# Engineering a nanobody against a bacterial DUF2780 domain-containing protein

The target is a bacterial DUF2780 domain-containing protein: MELIKLLTEKLGVSQDQAQGGAGLLFQLAKDKLGPEDFGQIAQQVPGIDAMVESAPESGMLGSALKGLASGLGGGNAGLGNLAGLAGGFSKLGMDSGMIGKFVPVLLSFVQAKGGEALKGMLSRALS

The starting nanobody, numbered sequentially rather than by an antibody scheme, is: QVQLQESGGGLVQPGGSLRLSCAASGSISGFFVMGWYRQDPGKGRELVALIELLGSTEYAGSVKGRFTISRDNAKNTVYLEMSSLKPEDTAVYYCNAVDADANGRYVDFWGQGTQVTVSS

The predicted pose of the binder on its target:
């Protein structure tokens, strides 16, 4: 898969890490955009559905996040869309910093396939 | 081994400004959440602000509009810009960073703290 090769070459990750990481990010985009908008991206990115399907399931939030949100009497902070990705990336052997390295590669790839409109759509879904 | 180092604390007049920094070092490319907590003597530690890897932020209600959290992912550093400081902002401020282990459980790291004193 062209995207998988790009990820392995630019980031030095394994093929399984590239496929799973991209799958997790596209799954997030699918959840945020809904099926019609995500379908526009999928038309231009062959194999995207397979990547989403192969993505590992996210782990549960651990006690560390409870300490961040509630251990000092503070309210629960909204942690945004990325909490589940951290668990999934860790299951693939990648720390959360790799999410920040994956995103630019995915955006560049989508721009090459579907232009600035699709890149903008994906960028908004991942932010 | 991950280590967090805070800097930028100090003594400031009411209404003044400070910028806290916290740099992470060690064998990790980054964290999905970084943040700031503070602790008054005799009280529990309270959340001040959080920032996710891609920029989403959350603030305690008592600091909204006065404090701004930001991060530089290339430097593994989180910042807290504090303005319109009040005596009640006096506390030890702790940097926190969170990632996930291989089981998807969150693991956090803490700095040693930096004192902020707002005195008339």

All structures and binding outcomes here are computed rather than measured.

## 1. Mutant L53Q/D99N

Binder L53, in CDR2, rests against target I99 and G100. Binder D99, in CDR3, hydrogen-bonds to target S96 but lies near the like-charged target D95. The prediction for L53Q/D99N is that binding goes down.

No reliable pose emerges, so the new contacts are unknown. Putting polar glutamine on a nonpolar patch may outweigh any relief of charge repulsion, although either mutation could be responsible. The starting sequence remains the working design.

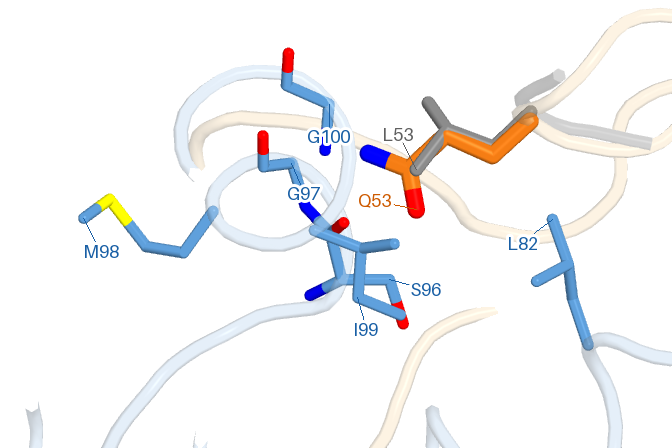
L53Q is overlaid on the earlier pose near target I99 and G100, with the old side chain gray, the new one orange and target residues blue. Dashes in these pictures mark polar contacts in a single prediction; the description keeps to bonds found in a majority of the models.

## 2. Mutant L54F/R105V

Binder L54, in CDR2, touches the helical target residues L82 and V103, while R105, in CDR3, has no steady contact. Once L54F/R105V is made, the modelled interaction is strengthened.

F54 keeps both partners and adds target I99, and V105 stays uninvolved. Nearby, binder E52 trades its contacts with target G80 for L82. The larger aromatic side chain probably fills the hydrophobic site better, though its effect is not isolated. Both mutations enter the working design.

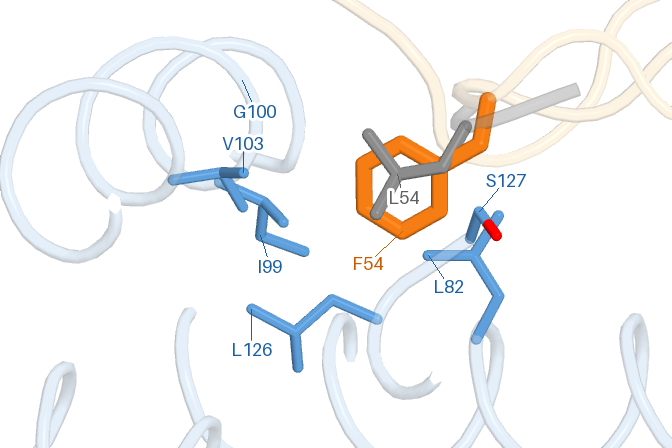
L54F is shown with target L82, I99 and V103.

## 3. Mutant A102R/Y106M

In CDR3, binder A102 grazes target S90. Binder Y106 lies against target M60, L61, G62, L65 and A83, hydrogen-bonding to the A83 backbone. The binder with A102R/Y106M is expected to bind more avidly than the working design.

R102 only brushes target S90, K91 and G93. M106 retains target M60 and L65, and the backbones of binder G104 and M106 now hydrogen-bond to that of target L61. Flexible methionine may let the loop settle closer, but arginine could also contribute. Both are carried forward.

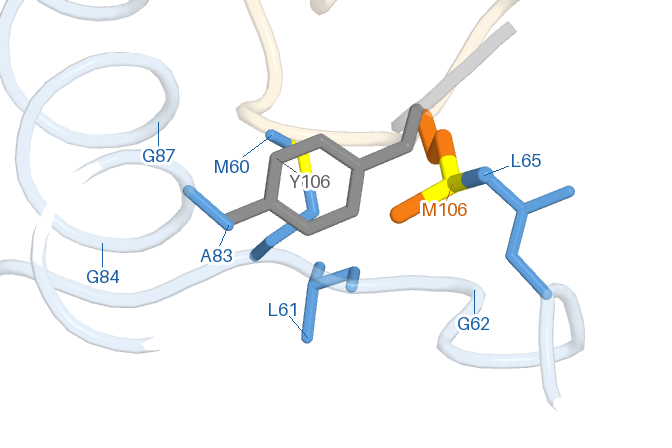
Y106M is shown with target M60, L61, L65 and A83.

## 4. Mutant F32I/E52N/D108E

Binder F32, in CDR1, contacts target M60, L79, L82, A83 and A86. Binder E52, in CDR2, touches target L82, and D108, in CDR3, has no steady partner. For F32I/E52N/D108E, the computed verdict is an improved binder.

The pose shifts. I32 keeps target L82 and A83, N52 keeps L82, and E108 remains free. Binder F54 now reaches target L25, L28 and L126, while some contacts with target D95 and S96 disappear. Smaller side chains at 32 and 52 plausibly let F54 sit deeper, though the credit cannot be divided. All three join the working design.

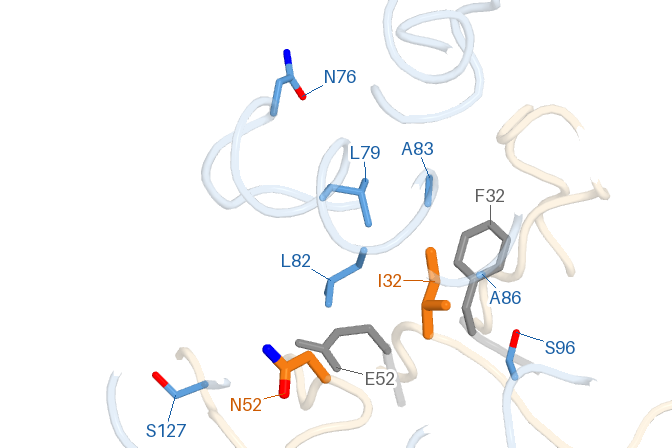
F32I and E52N are shown with target L79, L82, A83 and A86.

## 5. Mutant G30T/R102T

Binder G30, in CDR1, lightly touches target S96 and G97, while R102 now leans on target S90 and K91. The binder with G30T/R102T is predicted to underperform the working design.

T30 hydrogen-bonds to target D95 and S96, and T102 to target S90, but binder D99 loses its bond to S96. A side chain at 30 may disturb that bond, and the new ones evidently do not compensate. Neither mutation is kept.

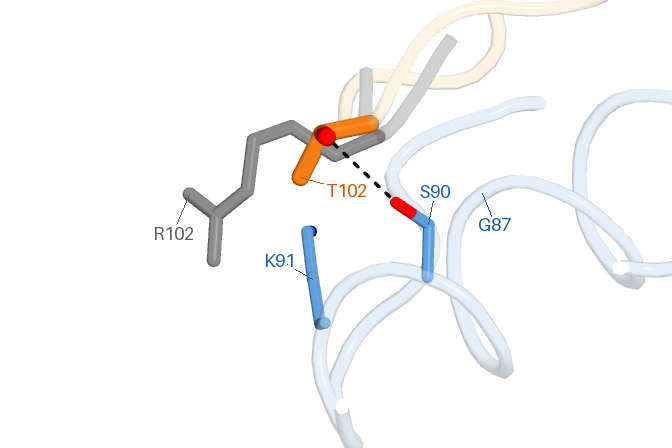
R102T is shown with target G87, S90 and K91.

## 6. Mutant M106P/E108D

In the current pose of CDR3, binder M106 touches target L79, and E108 has no lasting contact. With M106P/E108D, the binder's predicted hold on the target is essentially unchanged.

P106 meets target A83 and D108 stays free, while binder I32 picks up target L79 and F54 picks up target I99. One set of nonpolar contacts seems to substitute for another. The working design retains M106 and E108.

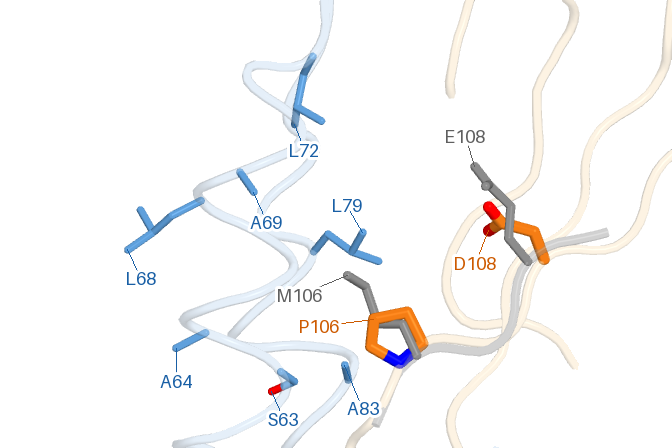
M106P and E108D are shown with target L68, L79 and A83.

## 7. Mutant F54L/M106W

Binder F54 sits among target L25, L28, L82, V103, L126 and S127, and M106 touches target L79. The prediction for F54L/M106W is that binding falls sharply.

L54 no longer reaches target L25 or L28. W106 lies against target L65 and L68, while binder I32 and A100 both lose target A83. Leucine probably underfills the pocket, and bulky tryptophan may displace its neighbours. Both are discarded.

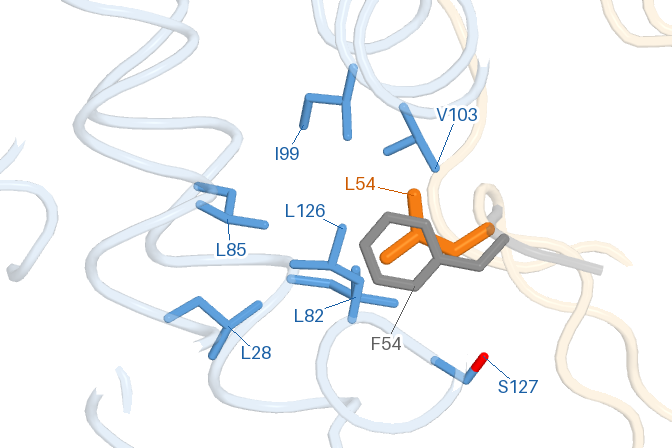
F54L is shown with target L28, L82, V103 and L126.

## 8. Mutant I32F/R102A

These mutations restore starting residues. Binder I32 contacts target L82 and A83, and R102 contacts target S90 and K91. Once I32F/R102A is made, the modelled interaction is severely undermined.

F32 spreads onto target M60, L68 and A86, whereas A102 only skims target S90 and K91. The pose shifts, and binder F54 loses target L25 and L28. This suggests that bulk at 32 holds F54 back from its pocket, although losing arginine may also matter. The working design stands.

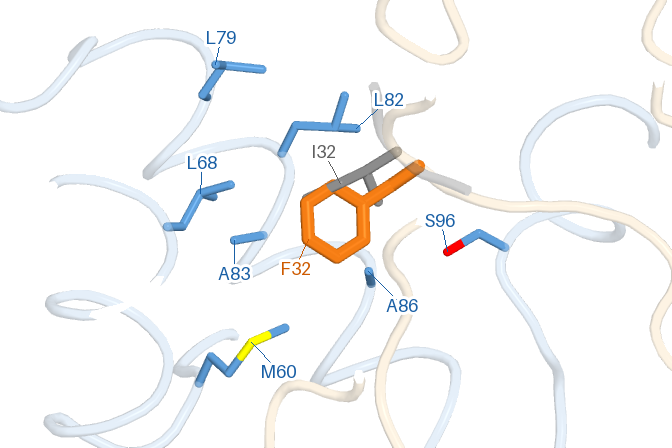
I32F is shown with target M60, L68, L82 and A83.

## 9. Mutant G30L

Binder G30, which has no side chain, sits just within reach of the helical target residues S96 and G97. The binder with G30L is expected to bind far less avidly than the working design.

L30 presses against target G97, and binder D99 loses its hydrogen bond to target S96, as it does in the T30 mutant. Glycine likely allows a close approach or a backbone shape that larger residues hinder. G30 stays.

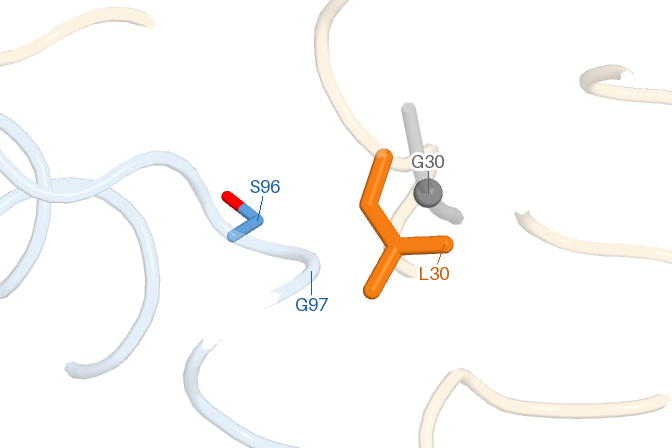
G30L is shown with target S96 and G97.

## 10. Mutant L53I

Binder L53, in CDR2, touches target L82 and I99. For L53I, the computed verdict is an improved binder.

I53 keeps only target I99, which the neighbouring binder F54 now touches too. Isoleucine preserves hydrophobicity but branches nearer the backbone, which may help the two side chains fit together against the helix. L53I enters the working design.

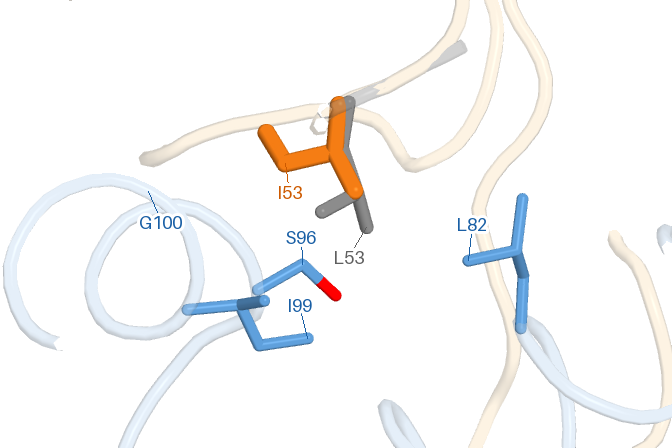
L53I is shown with target L82 and I99.

## 11. Mutant D99P

Binder D99 links CDR3 to target S96 through a hydrogen bond. The binder with D99P is predicted to underperform the working design by a wide margin.

P99 finds no steady partner, and the pose shifts. Framework residue Y37 gains target L68 and A69, but binder S29, N52 and A100 lose target D95, L82 and A83, respectively. Proline removes the polar side chain and restricts the backbone, and either could explain the loss. D99 is retained.

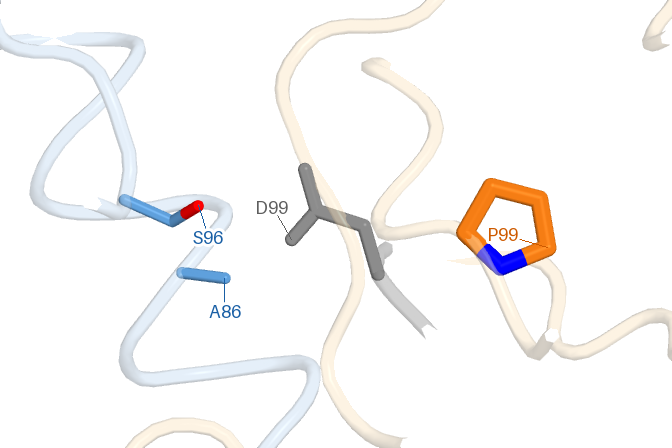
D99P is shown with target A86 and S96.

## 12. Mutant I53L/F54L

Binder I53 touches target I99, while F54 fills the pocket formed by target L25, L28, L82, L85, I99, V103, L126 and S127. With I53L/F54L, the predicted hold on the target loosens greatly.

L53 touches target S96 and I99, but L54 keeps only target V103, and binder S29 loses its bond to target D95. Undoing L53I presumably costs something, and the largely vacated pocket probably adds to it. The working design is unchanged.

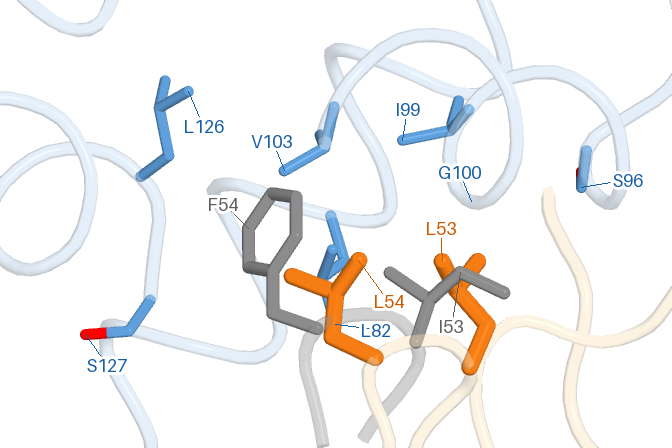
I53L and F54L are shown with target L82, I99, V103 and L126.

## 13. Mutant F54L/M106W

This pair returns, now alongside I53. Binder F54 occupies its hydrophobic pocket, and M106 touches target L68 and L79. The prediction for F54L/M106W is that binding drops steeply.

L54 retains only target L82, L126 and S127. W106 contacts target A64, L65, L68 and L79 and hydrogen-bonds to the A64 backbone. Broader contact at 106 apparently cannot replace a filled pocket, though tryptophan may carry its own cost. Neither is adopted.

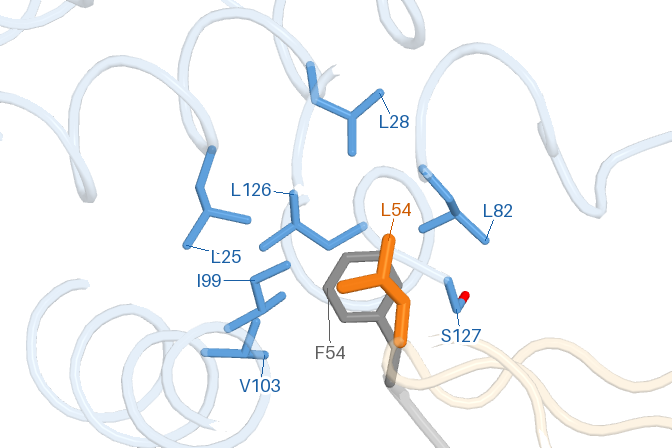
F54L is shown with target L25, L28, L82 and L126.

## 14. Mutant N52M

Binder N52, in CDR2, lies against target L82. For N52M, the computed verdict is a greatly impaired binder.

M52 adds target N76 and L79, but the pose shifts and binder F54 loses target L25. Although methionine suits a leucine-rich surface chemically, its length may lever F54 away from its seat. The working design keeps N52.

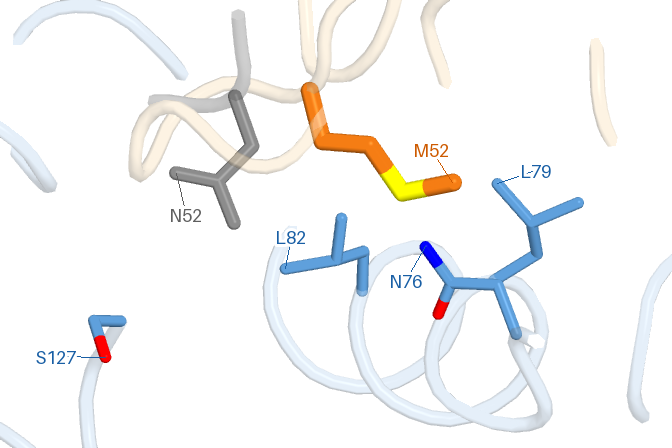
N52M is shown with target N76, L79 and L82.

## 15. Mutant F54Y/A100M

Binder F54 is surrounded mostly by aliphatic target side chains, and A100, in CDR3, meets target A83. The binder with F54Y/A100M is expected to bind much less avidly than the working design.

The complex cannot be modelled with confidence, so contacts offer no explanation. Tyrosine might bury a hydroxyl without a partner, or methionine might crowd the target helix. Both are set aside.

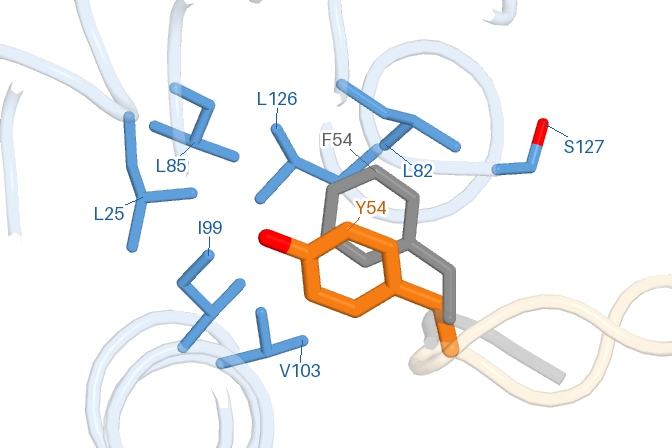
F54Y is overlaid on the earlier pose among target L25, L82, L85, I99 and V103.

## 16. Mutant G104R

Binder G104, in CDR3, makes glancing contact with target A83 and G87. Once G104R is made, the modelled interaction is weakened.

R104 hydrogen-bonds to the backbones of target E57 and G59 and touches target S58 and G84, but it also approaches target K91. Repulsion between the positive charges, or the loss of glycine's flexibility, may outweigh the new bonds. G104 stays.

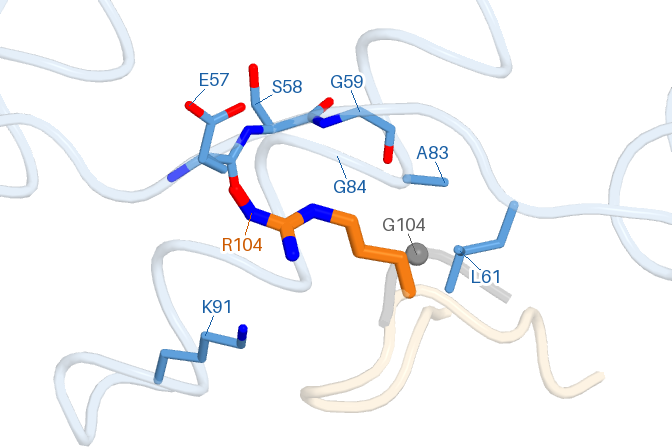
G104R is shown with target E57, G59, G84 and K91.

## The final design and what the target favors

The best design is mutant 10, which carries F32I/E52N/L53I/L54F/A102R/R105V/Y106M/D108E. It is predicted to bind far better than the starting nanobody, with a confidently modelled interface.

Its sequence is: QVQLQESGGGLVQPGGSLRLSCAASGSISGFIVMGWYRQDPGKGRELVALINIFGSTEYAGSVKGRFTISRDNAKNTVYLEMSSLKPEDTAVYYCNAVDADRNGVMVEFWGQGTQVTVSS

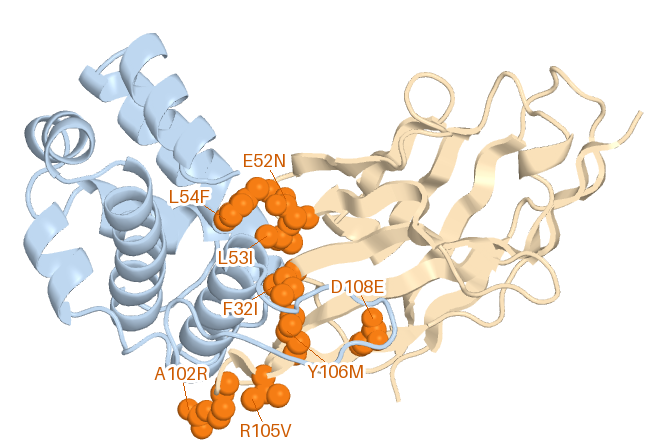
The final complex is shown with the target pale blue, the binder pale orange and side chains that differ from the start as orange spheres.

The predictions favor a hydrophobic anchor in CDR2: phenylalanine at binder 54, reaching target L25 and L28, with isoleucine at 53 against target I99. Compact neighbours, I32 and N52, appear to let that anchor seat. Around it, the favored design keeps glycine at 30 and 104, hydrogen bonds from S29 and D99 to target D95 and S96, A100 against target A83, and R102 beside target S90 and K91. Position 106 accepts methionine or, alongside E108D, proline.

The predictions disfavor leucine at 30, methionine at 52, proline at 99 and arginine at 104. Mutants that restore F32 or replace F54 with leucine or tyrosine also fare poorly, although each carries a second mutation. Extra contacts elsewhere do not appear to pay when they unseat F54 or break the bond between binder D99 and target S96.